# Design review of an antibody Fv against TATA-box-binding protein

The target is TATA-box-binding protein from Hadesarchaea archaeon.

Target sequence: MVVSVTYEGTKFNLEKLATIDGTRYDSENFPGVVYKSELPRAAFLIFSSGKMNCVGVKSIEDAKLAIKRLTRKLRPAW

Starting Fv, numbered sequentially along each chain: VH: EVHLQQSGPELVKPGASVKMSCKTSGYDFLEYSMHWMKQSHGKSLEWIGGIYPIYGYGTYNQKFKVRATLTVGRSSSTAYMDLRSLTSEDSAVYYCVRGELPGDYGFDVWGAGTTVTVSS VL: DIVLTQSPGSLTVSLGQRATISCRASESKKNGWGNDVHWYQQKPGQSPKLLIYRASKLAFGIPARFNGSGSGTDFALTINPVEADDVATYFCQQDENFIETFGGGTKLEIK

This is the structural model for those sequences.
């Protein structure tokens, strides 16, 4: 399932986000940061606009947990 | 069951364009990436590009970036590749291939391929 | 861009023997994950089939006689024992910063 989140009024610094473990970023090849979550298993596409998508979760409950954990990890690089 | 149904063979003249399709079934089209591979007869596989259907954004091998365009129809769960300015070197089998995000699980489902023949 | 060099280009073995195919990456990328190679089998007239992902993990339904190993820049696919059904061309592949690269292939034949 796909879950979309937008953080209103927020722009992500993708270069800073890319220093976090589990991220992949190359602005020449893709405009967003990809983050891999293992528990629950999910992938995130994170864009400088403040948009984020959680992909590959099996339930809404897992999506909420994955998003909450990711938001906590991203806070220092916000 | 996951299935990738590719469009039929194409016979075209040099300088032409082709647009091939890859209709998917048995999975959520928005949860995976879709990639296109070229294989000339008896040769290795060459990645043309990939697209993320959730955004419609394409990433391309620089060799093909000028001549290839990847698109999707979300409502039809179908991926497309438009390849332009064809030469005899473009005669090959073209595969659509499913990739999992984040992209380190390999390509697990392959279409049967679309054969393109460019002849004068 | 990473270049993947497979060796040998072709390999002939007897049934029941071990076959080993090498894949060497021109460099090791440090992007946090995804530097491992994947291995594919392609029989004549067929689409490629995923055998091994992330260097060493068997894909669904692949027999344990296929084994992947290596890390960094040096990877190998081992088939032991080789069976008649293994006649095919084998490819390694790597993801590098959203770019996909394949090795040149190794053709396995049985004498």
């Amino acid at each position: 399932m796909v879950v979309s989140v937008t953080y209103e009024g927020t722009k992500f610094n993708l270069e800073k986000l890319a220093t976090i473990d589990g991220t992949r970023y190359d602005s020449e090849n893709f405009p967003g940061v990809v983050y891999k979550s293992e528990l629950p298993r999910a992938a995130f596409l994170i864009f400088s606009s403040g948009k984020m998508n959680c992909v590959g979760v099996k339930s809404i409950e897992d999506a909420k947990l994955a998003i909450k954990r990711l938001t906590r990890k991203l806070r220092p690089a916000w | 069951e996951v299935h990738l149904q590719q469009s039929g063979p194409e016979l075209v003249k040099p300088g032409a364009s082709v647009k091939m399709s890859c209709k998917t079934s048995g999975y959520d089209f928005l949860e995976y990436s879709m990639h296109w591979m070229k294989q000339s007869h008896g040769k290795s596989l060459e990645w043309i590009g990939g697209i993320y259907p959730i955004y419609g954004y394409g990433t391309y091998n620089q060799k093909f970036k000028v001549r290839a365009t990847l698109t999707v129809g979300r409502s039809s769960s179908t991926a497309y590749m438009d390849l332009r300015s064809l030469t005899s070197e473009d005669s090959a089998v073209y595969y659509c291939v499913r990739g999992e995000l984040p992209g380190d699980y390999g390509f697990d489902v392959w279409g049967a391929g679309t054969t393109v023949t460019v002849s004068s | 861009d990473i270049v993947l060099t497979q060796s040998p280009g072709s390999l002939t073995v007897s049934l029941g023997q071990r076959a080993t195919i090498s894949c060497r990456a021109s460099e090791s990328k440090k992007n946090g994950w995804g530097n491992d190679v994947h291995w594919y089998q392609q029989k004549p007239g067929q689409s490629p089939k995923l055998l091994i992902y992330r260097a060493s993990k068997l894909a669904f339904g692949i027999p344990a006689r296929f084994n992947g190993s290596g890390s960094g820049t040096d990877f190998a696919l081992t088939i032991n024992p080789v069976e008649a059904d293994d006649v095919a061309t084998y490819f390694c592949q790597q993801d590098e910063n959203f770019i996909e690269t394949f090795g040149g292939g190794t053709k396995l034949e049985i004498k």

All structures and outcomes here are computed, not measured, with each edit judged by how a structure prediction model scores the interface.

Step 1. Heavy-chain Y55R with light-chain F98I is far inferior to the start by the score. Originally, heavy-chain Tyr55 rests on target Leu45 and Phe47, while light-chain Phe98 lies against target Arg24, Tyr25, Asp26, Asn29, Phe30 and Val34. The variant has no reliable pose. Adding charge beside hydrophobic residues or losing the broad Phe98 ring could each be costly.

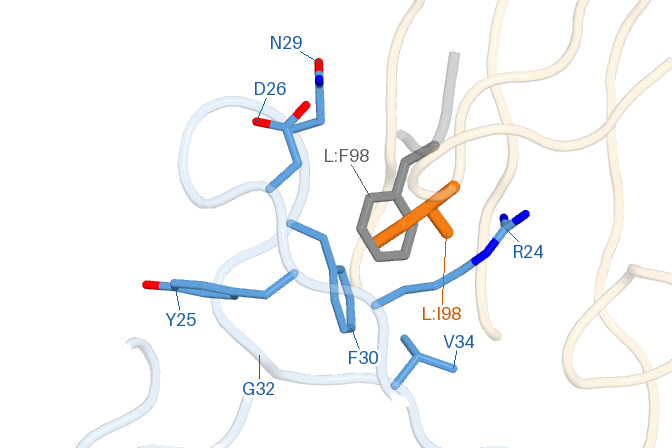
Light-chain F98I near target Arg24, Tyr25 and Phe30, with the old side chain gray, the new one orange and target residues blue. The close-ups each come from a single predicted structure, whose polar contacts are dashed; some don't hold up in repeat predictions, and the text doesn't count them.

Step 2. The calculation strongly disfavors light-chain N97R with F98M. In CDR-L3, Asn97 touches target Asp26, and its backbone hydrogen-bonds to target Asn29. Arginine might pair with Asp26, but the variant cannot be placed confidently. Flexible methionine may be a poor substitute for the flat ring next door.

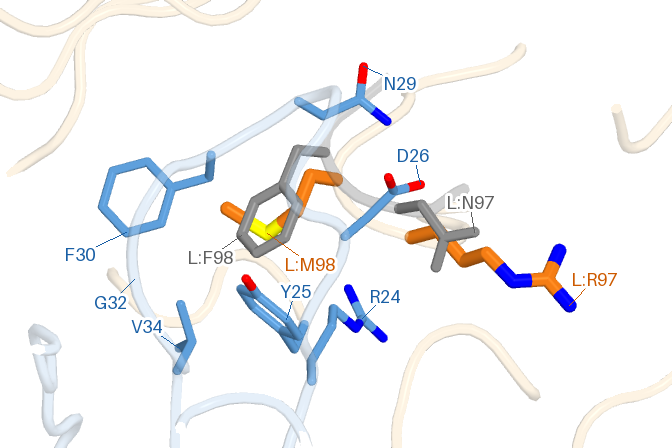
Light-chain F98M and N97R near target Asp26, Asn29 and Phe30.

Step 3. Heavy-chain Y55F with light-chain F98M is also far inferior, with no dependable pose. The heavy-chain edit removes only a hydroxyl and keeps a ring for target Leu45 and Phe47. Suspicion therefore falls on losing light-chain Phe98, although that edit is not isolated.

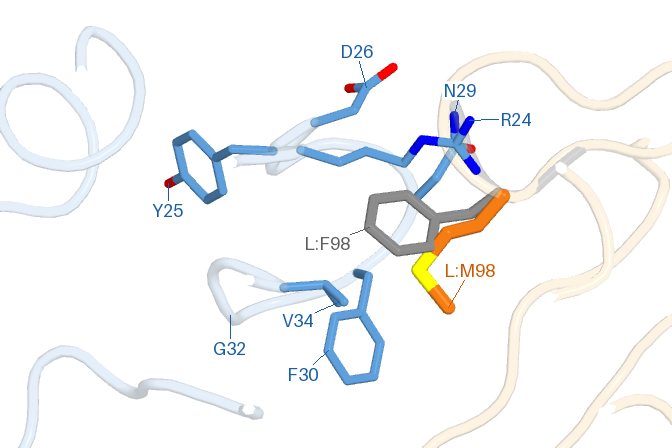
Light-chain F98M, laid onto the earlier design's pose, near target Tyr25, Phe30 and Val34.

Step 4. Heavy-chain I54V scores about level with the start and is not kept. In CDR-H2, isoleucine touches target Val2 and Asn53, whereas the shorter valine reaches only Asn53. The extra carbon appears dispensable here.

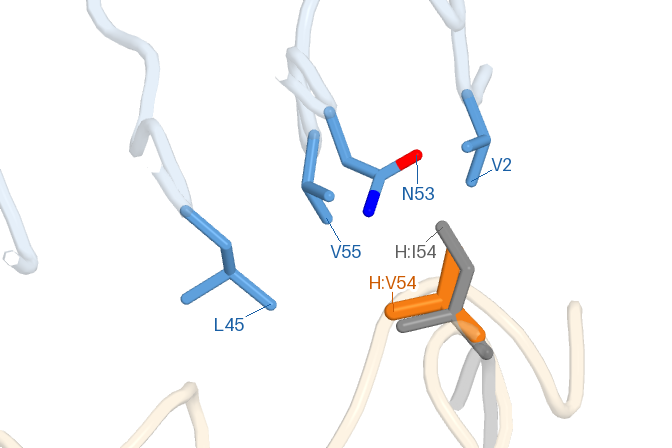
Heavy-chain I54V near target Val2, Leu45, Asn53 and Val55.

Step 5. Heavy-chain D104E with light-chain N31E is disfavored by the calculation. Heavy-chain Asp104 forms a salt bridge with target Lys36, and light-chain Asn31 only grazes target Arg24. Glutamates would seem to suit both basic partners, yet the pose becomes uncertain, so matching charges alone is evidently insufficient.

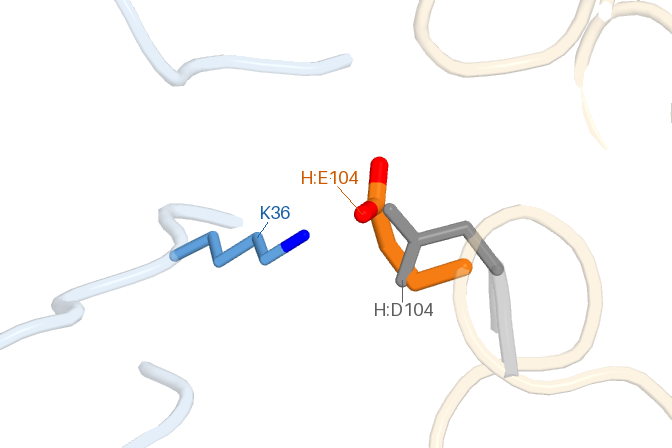
Heavy-chain D104E, laid onto the earlier design's pose, beside target Lys36.

Step 6. By the score, heavy-chain E31S with light-chain F98D is far inferior. Heavy-chain Glu31, in CDR-H1, hydrogen-bonds to the backbone of target Met1 and packs against Met1 and Val55. Serine has less reach, while the light-chain aspartate replaces a ring with a charge near target Phe30 and Val34. Either could explain the lack of a credible pose.

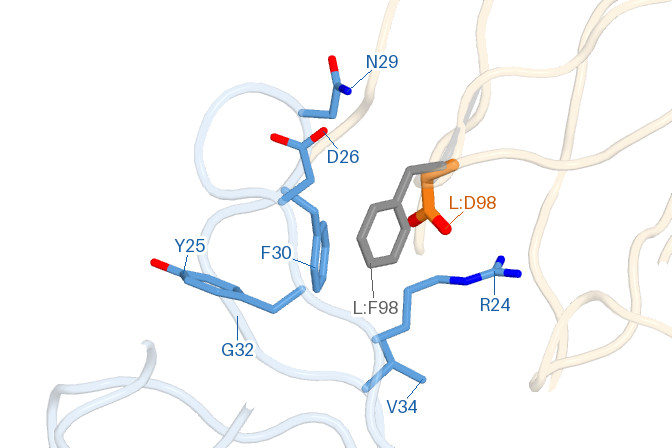
Light-chain F98D, laid onto the earlier design's pose, near target Asp26, Phe30 and Val34.

Step 7. Heavy-chain E31W with light-chain W33E is heavily disfavored. Light-chain Trp33, in CDR-L1, covers target Gly22, Thr23, Arg24 and Val34 and hydrogen-bonds to the backbone of the first two. Glutamate cannot supply that surface, and heavy-chain Trp31 puts bulk where an acid met target Met1. The model finds no convincing placement, and the start remains the best design so far.

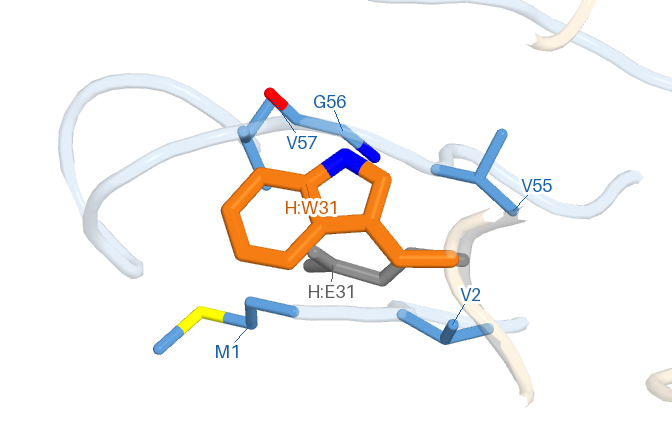
Heavy-chain E31W near target Met1, Val2, Val55 and Gly56.

Step 8. Heavy-chain Y105W with light-chain D95S proves inferior by the score. Heavy-chain Tyr105 lies against target Lys36 and Arg41, and light-chain Asp95 forms a salt bridge with target Arg24. The larger ring may fit poorly, and serine gives up the charge pair, but without a trustworthy pose the cause stays open.

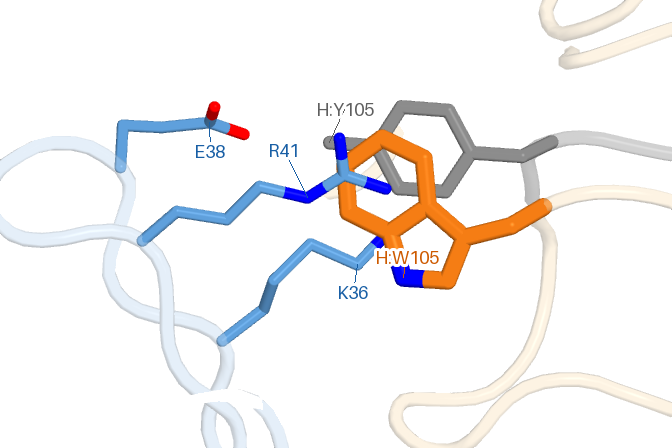
Heavy-chain Y105W near target Lys36, Glu38 and Arg41.

Step 9. The calculation is indifferent to heavy-chain Y52V with light-chain N97Q, and neither is kept. Heavy-chain Tyr52 packs against target Phe30, whereas valine merely brushes Phe30 and Leu45. Light-chain Gln97 preserves the contact with target Asp26 and the bond to target Asn29, which uses the binder's backbone. Both positions seem to have some latitude.

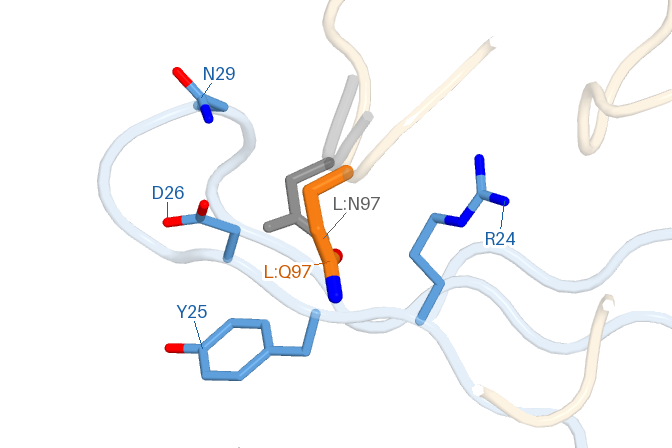
Light-chain N97Q near target Asp26 and Asn29.

Step 10. Heavy-chain L101I is superior by the score and gives the best design so far. In CDR-H3, leucine touches target Val55, while isoleucine reaches Ala43 as well. Heavy-chain Glu31 also gains contact with target Val2. Branching closer to the backbone probably fits these small hydrophobic strand residues better.

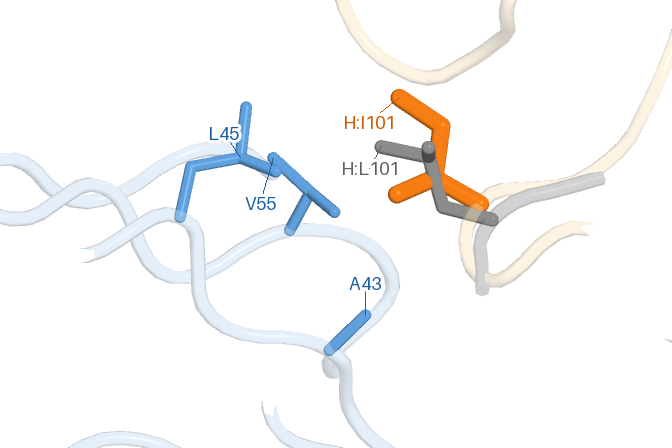
Heavy-chain L101I near target Ala43, Leu45 and Val55.

Step 11. Light-chain D36V with I99L scores about the same as the step 10 design, which stays. Light-chain position 36 makes no steady target contact with either side chain, and Leu99 meets target Asn29 as Ile99 does. Heavy-chain Tyr55 loses target Pro31 and light-chain Trp33 loses packing on target Thr23, at no evident cost.

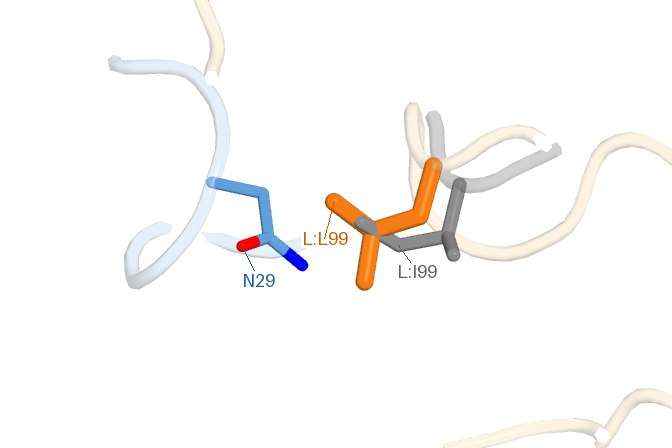
Light-chain I99L beside target Asn29.

Step 12. Heavy-chain E31D is neither favored nor disfavored, and is not kept. Aspartate retains the hydrogen bond to the target Met1 backbone and adds one to the Gly56 backbone, but loses packing against Val2. The gain and loss may cancel.

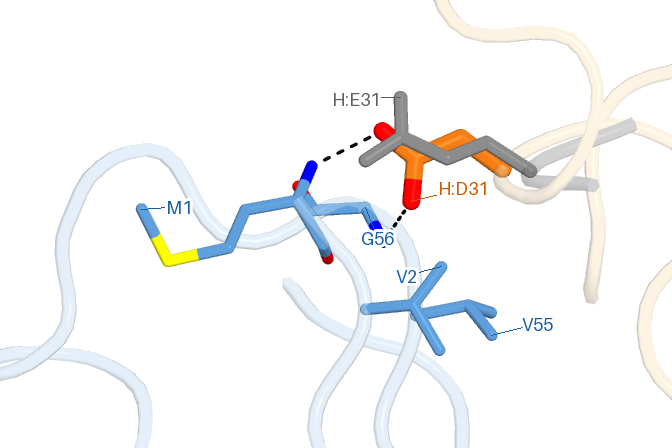
Heavy-chain E31D near target Met1, Val2 and Gly56.

Step 13. Heavy-chain G103I with Y105L is inferior to the best design so far by the score. Ile103 only skims target Arg24, where glycine has no steady contact, and Leu105 loses the tyrosine's packing against target Arg41. The target Pro31 and Thr23 contacts also lapse, as in step 11. An aromatic face may suit Arg41 better than leucine does, though the edit at 103 could contribute.

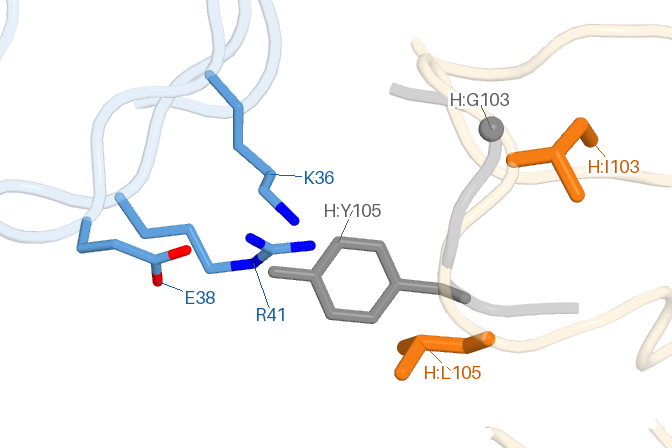
Heavy-chain Y105L and G103I, with target Lys36, Glu38 and Arg41.

Step 14. The calculation favors heavy-chain E31D with I54V, and both join L101I in the best design so far. Asp31 hydrogen-bonds to the backbone of target Met1 and Gly56 and packs against both, giving up Val2. Val54 touches target Val2, Asn53 and Val55, where isoleucine in the preceding design reaches only Asn53. Each edit is neutral alone (I54V on the starting design), so the shorter side chains may help jointly, by seating closer to the strands.

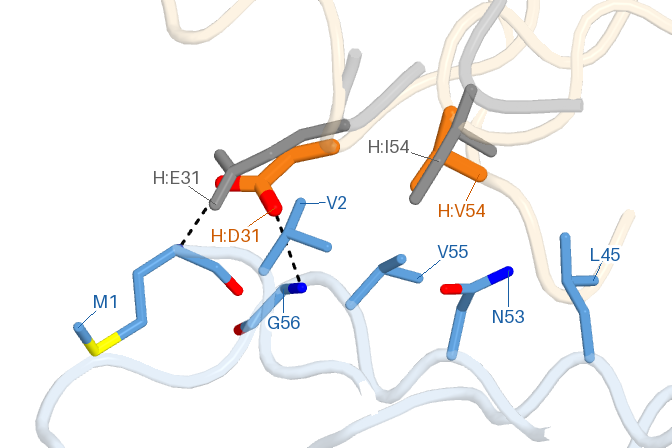
Heavy-chain E31D and I54V near target Met1, Val2, Asn53, Val55 and Gly56.

Step 15. Heavy-chain D31Y with light-chain W33Y is far inferior to the step 14 design by the score. Heavy-chain Tyr31 keeps the bond to target Met1 and gains Val2 packing, but loses the bond to Gly56. Light-chain Tyr33 touches target Thr23 and Arg24, giving up tryptophan's contacts with Gly22, Val34 and Lys36. Heavy-chain Pro102 gains a backbone bond to target Arg24, but heavy-chain Tyr55, Ile101 and Tyr105 lose target Phe30, Val55 and Arg41, respectively. The disruption is widespread and cannot be assigned to one edit.

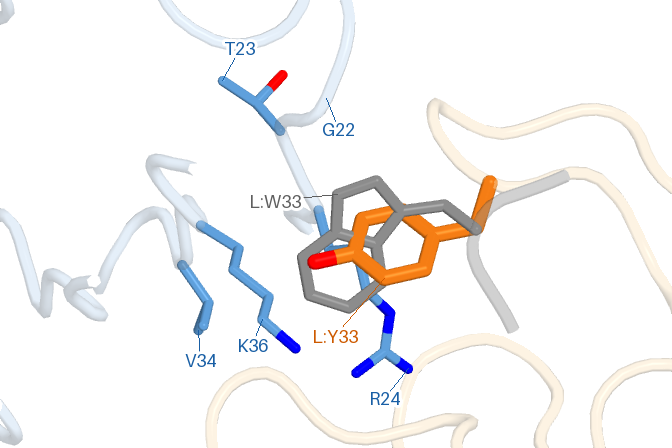
Light-chain W33Y near target Gly22, Thr23, Arg24, Val34 and Lys36.

Step 16. Heavy-chain G103E with light-chain D95S is favored by the calculation, and both are kept. Neither new side chain contacts the target steadily. Target Arg24 loses its salt bridge to light-chain Asp95 and its faint contact with heavy-chain Gly103, pairing instead with heavy-chain Asp104. Heavy-chain Pro102 gains packing on target Arg24 and Val34, while heavy-chain Tyr105 loses target Lys36 and light-chain Trp33 loses target Gly22 and Val34. The benefit probably comes from this rearrangement. Since D95S also appears in the disfavored step 8, its effect may depend on its partner edit.

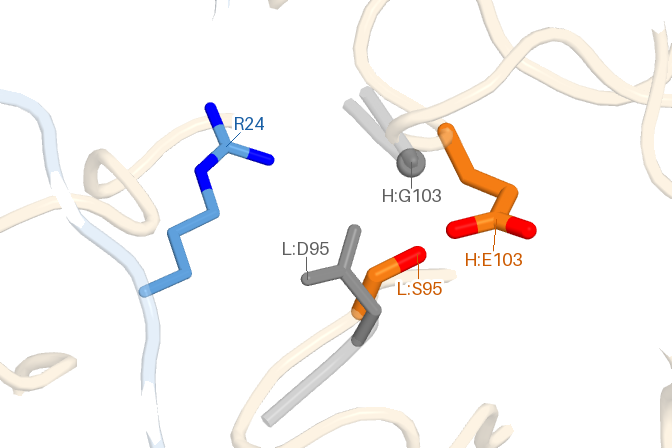
Light-chain D95S and heavy-chain G103E, with target Arg24.

The step 16 design is the best overall, far superior to the start by the score and with a confidently predicted interface. It carries heavy-chain E31D, I54V, L101I and G103E, and light-chain D95S.

Final sequence: VH: EVHLQQSGPELVKPGASVKMSCKTSGYDFLDYSMHWMKQSHGKSLEWIGGIYPVYGYGTYNQKFKVRATLTVGRSSSTAYMDLRSLTSEDSAVYYCVRGEIPEDYGFDVWGAGTTVTVSS VL: DIVLTQSPGSLTVSLGQRATISCRASESKKNGWGNDVHWYQQKPGQSPKLLIYRASKLAFGIPARFNGSGSGTDFALTINPVEADDVATYFCQQSENFIETFGGGTKLEIK

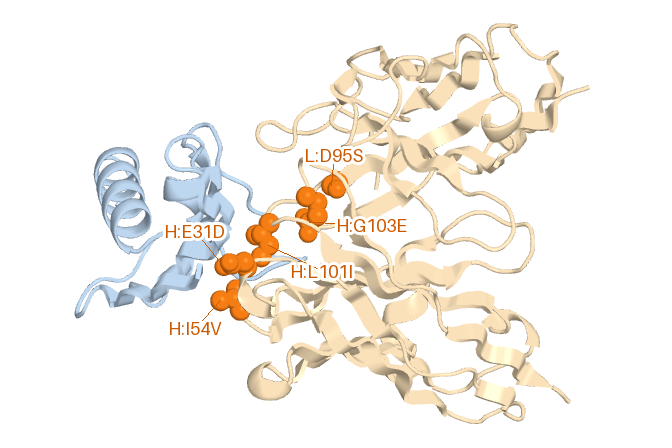
The final complex, with the target pale blue, the binder pale orange and side chains that differ from the start as orange spheres.

On the target's strands, the predictions favor compact heavy-chain side chains: Asp31 for the Met1 and Gly56 backbone, Val54 for Val2, Asn53 and Val55, and Ile101 for Ala43. Around target Phe30, the favored designs keep aromatics, namely light-chain Phe98 and heavy-chain Tyr55 and Tyr57, with heavy-chain Thr59 and light-chain Asn97 hydrogen-bonding to target Asn29.

The target's arginines take both an acid and a ring in the final model. Arg41 meets heavy-chain Glu100 and Tyr105, while Arg24 meets heavy-chain Asp104 and Pro102 and light-chain Trp33. Conservative edits at light-chain 97 and 99 appear tolerated.

The predictions argue against replacing light-chain Phe98 or Trp33 or heavy-chain Tyr105, and against bulky aromatics at heavy-chain 31. Each of those warnings rests on paired edits, so the individual costs remain uncertain.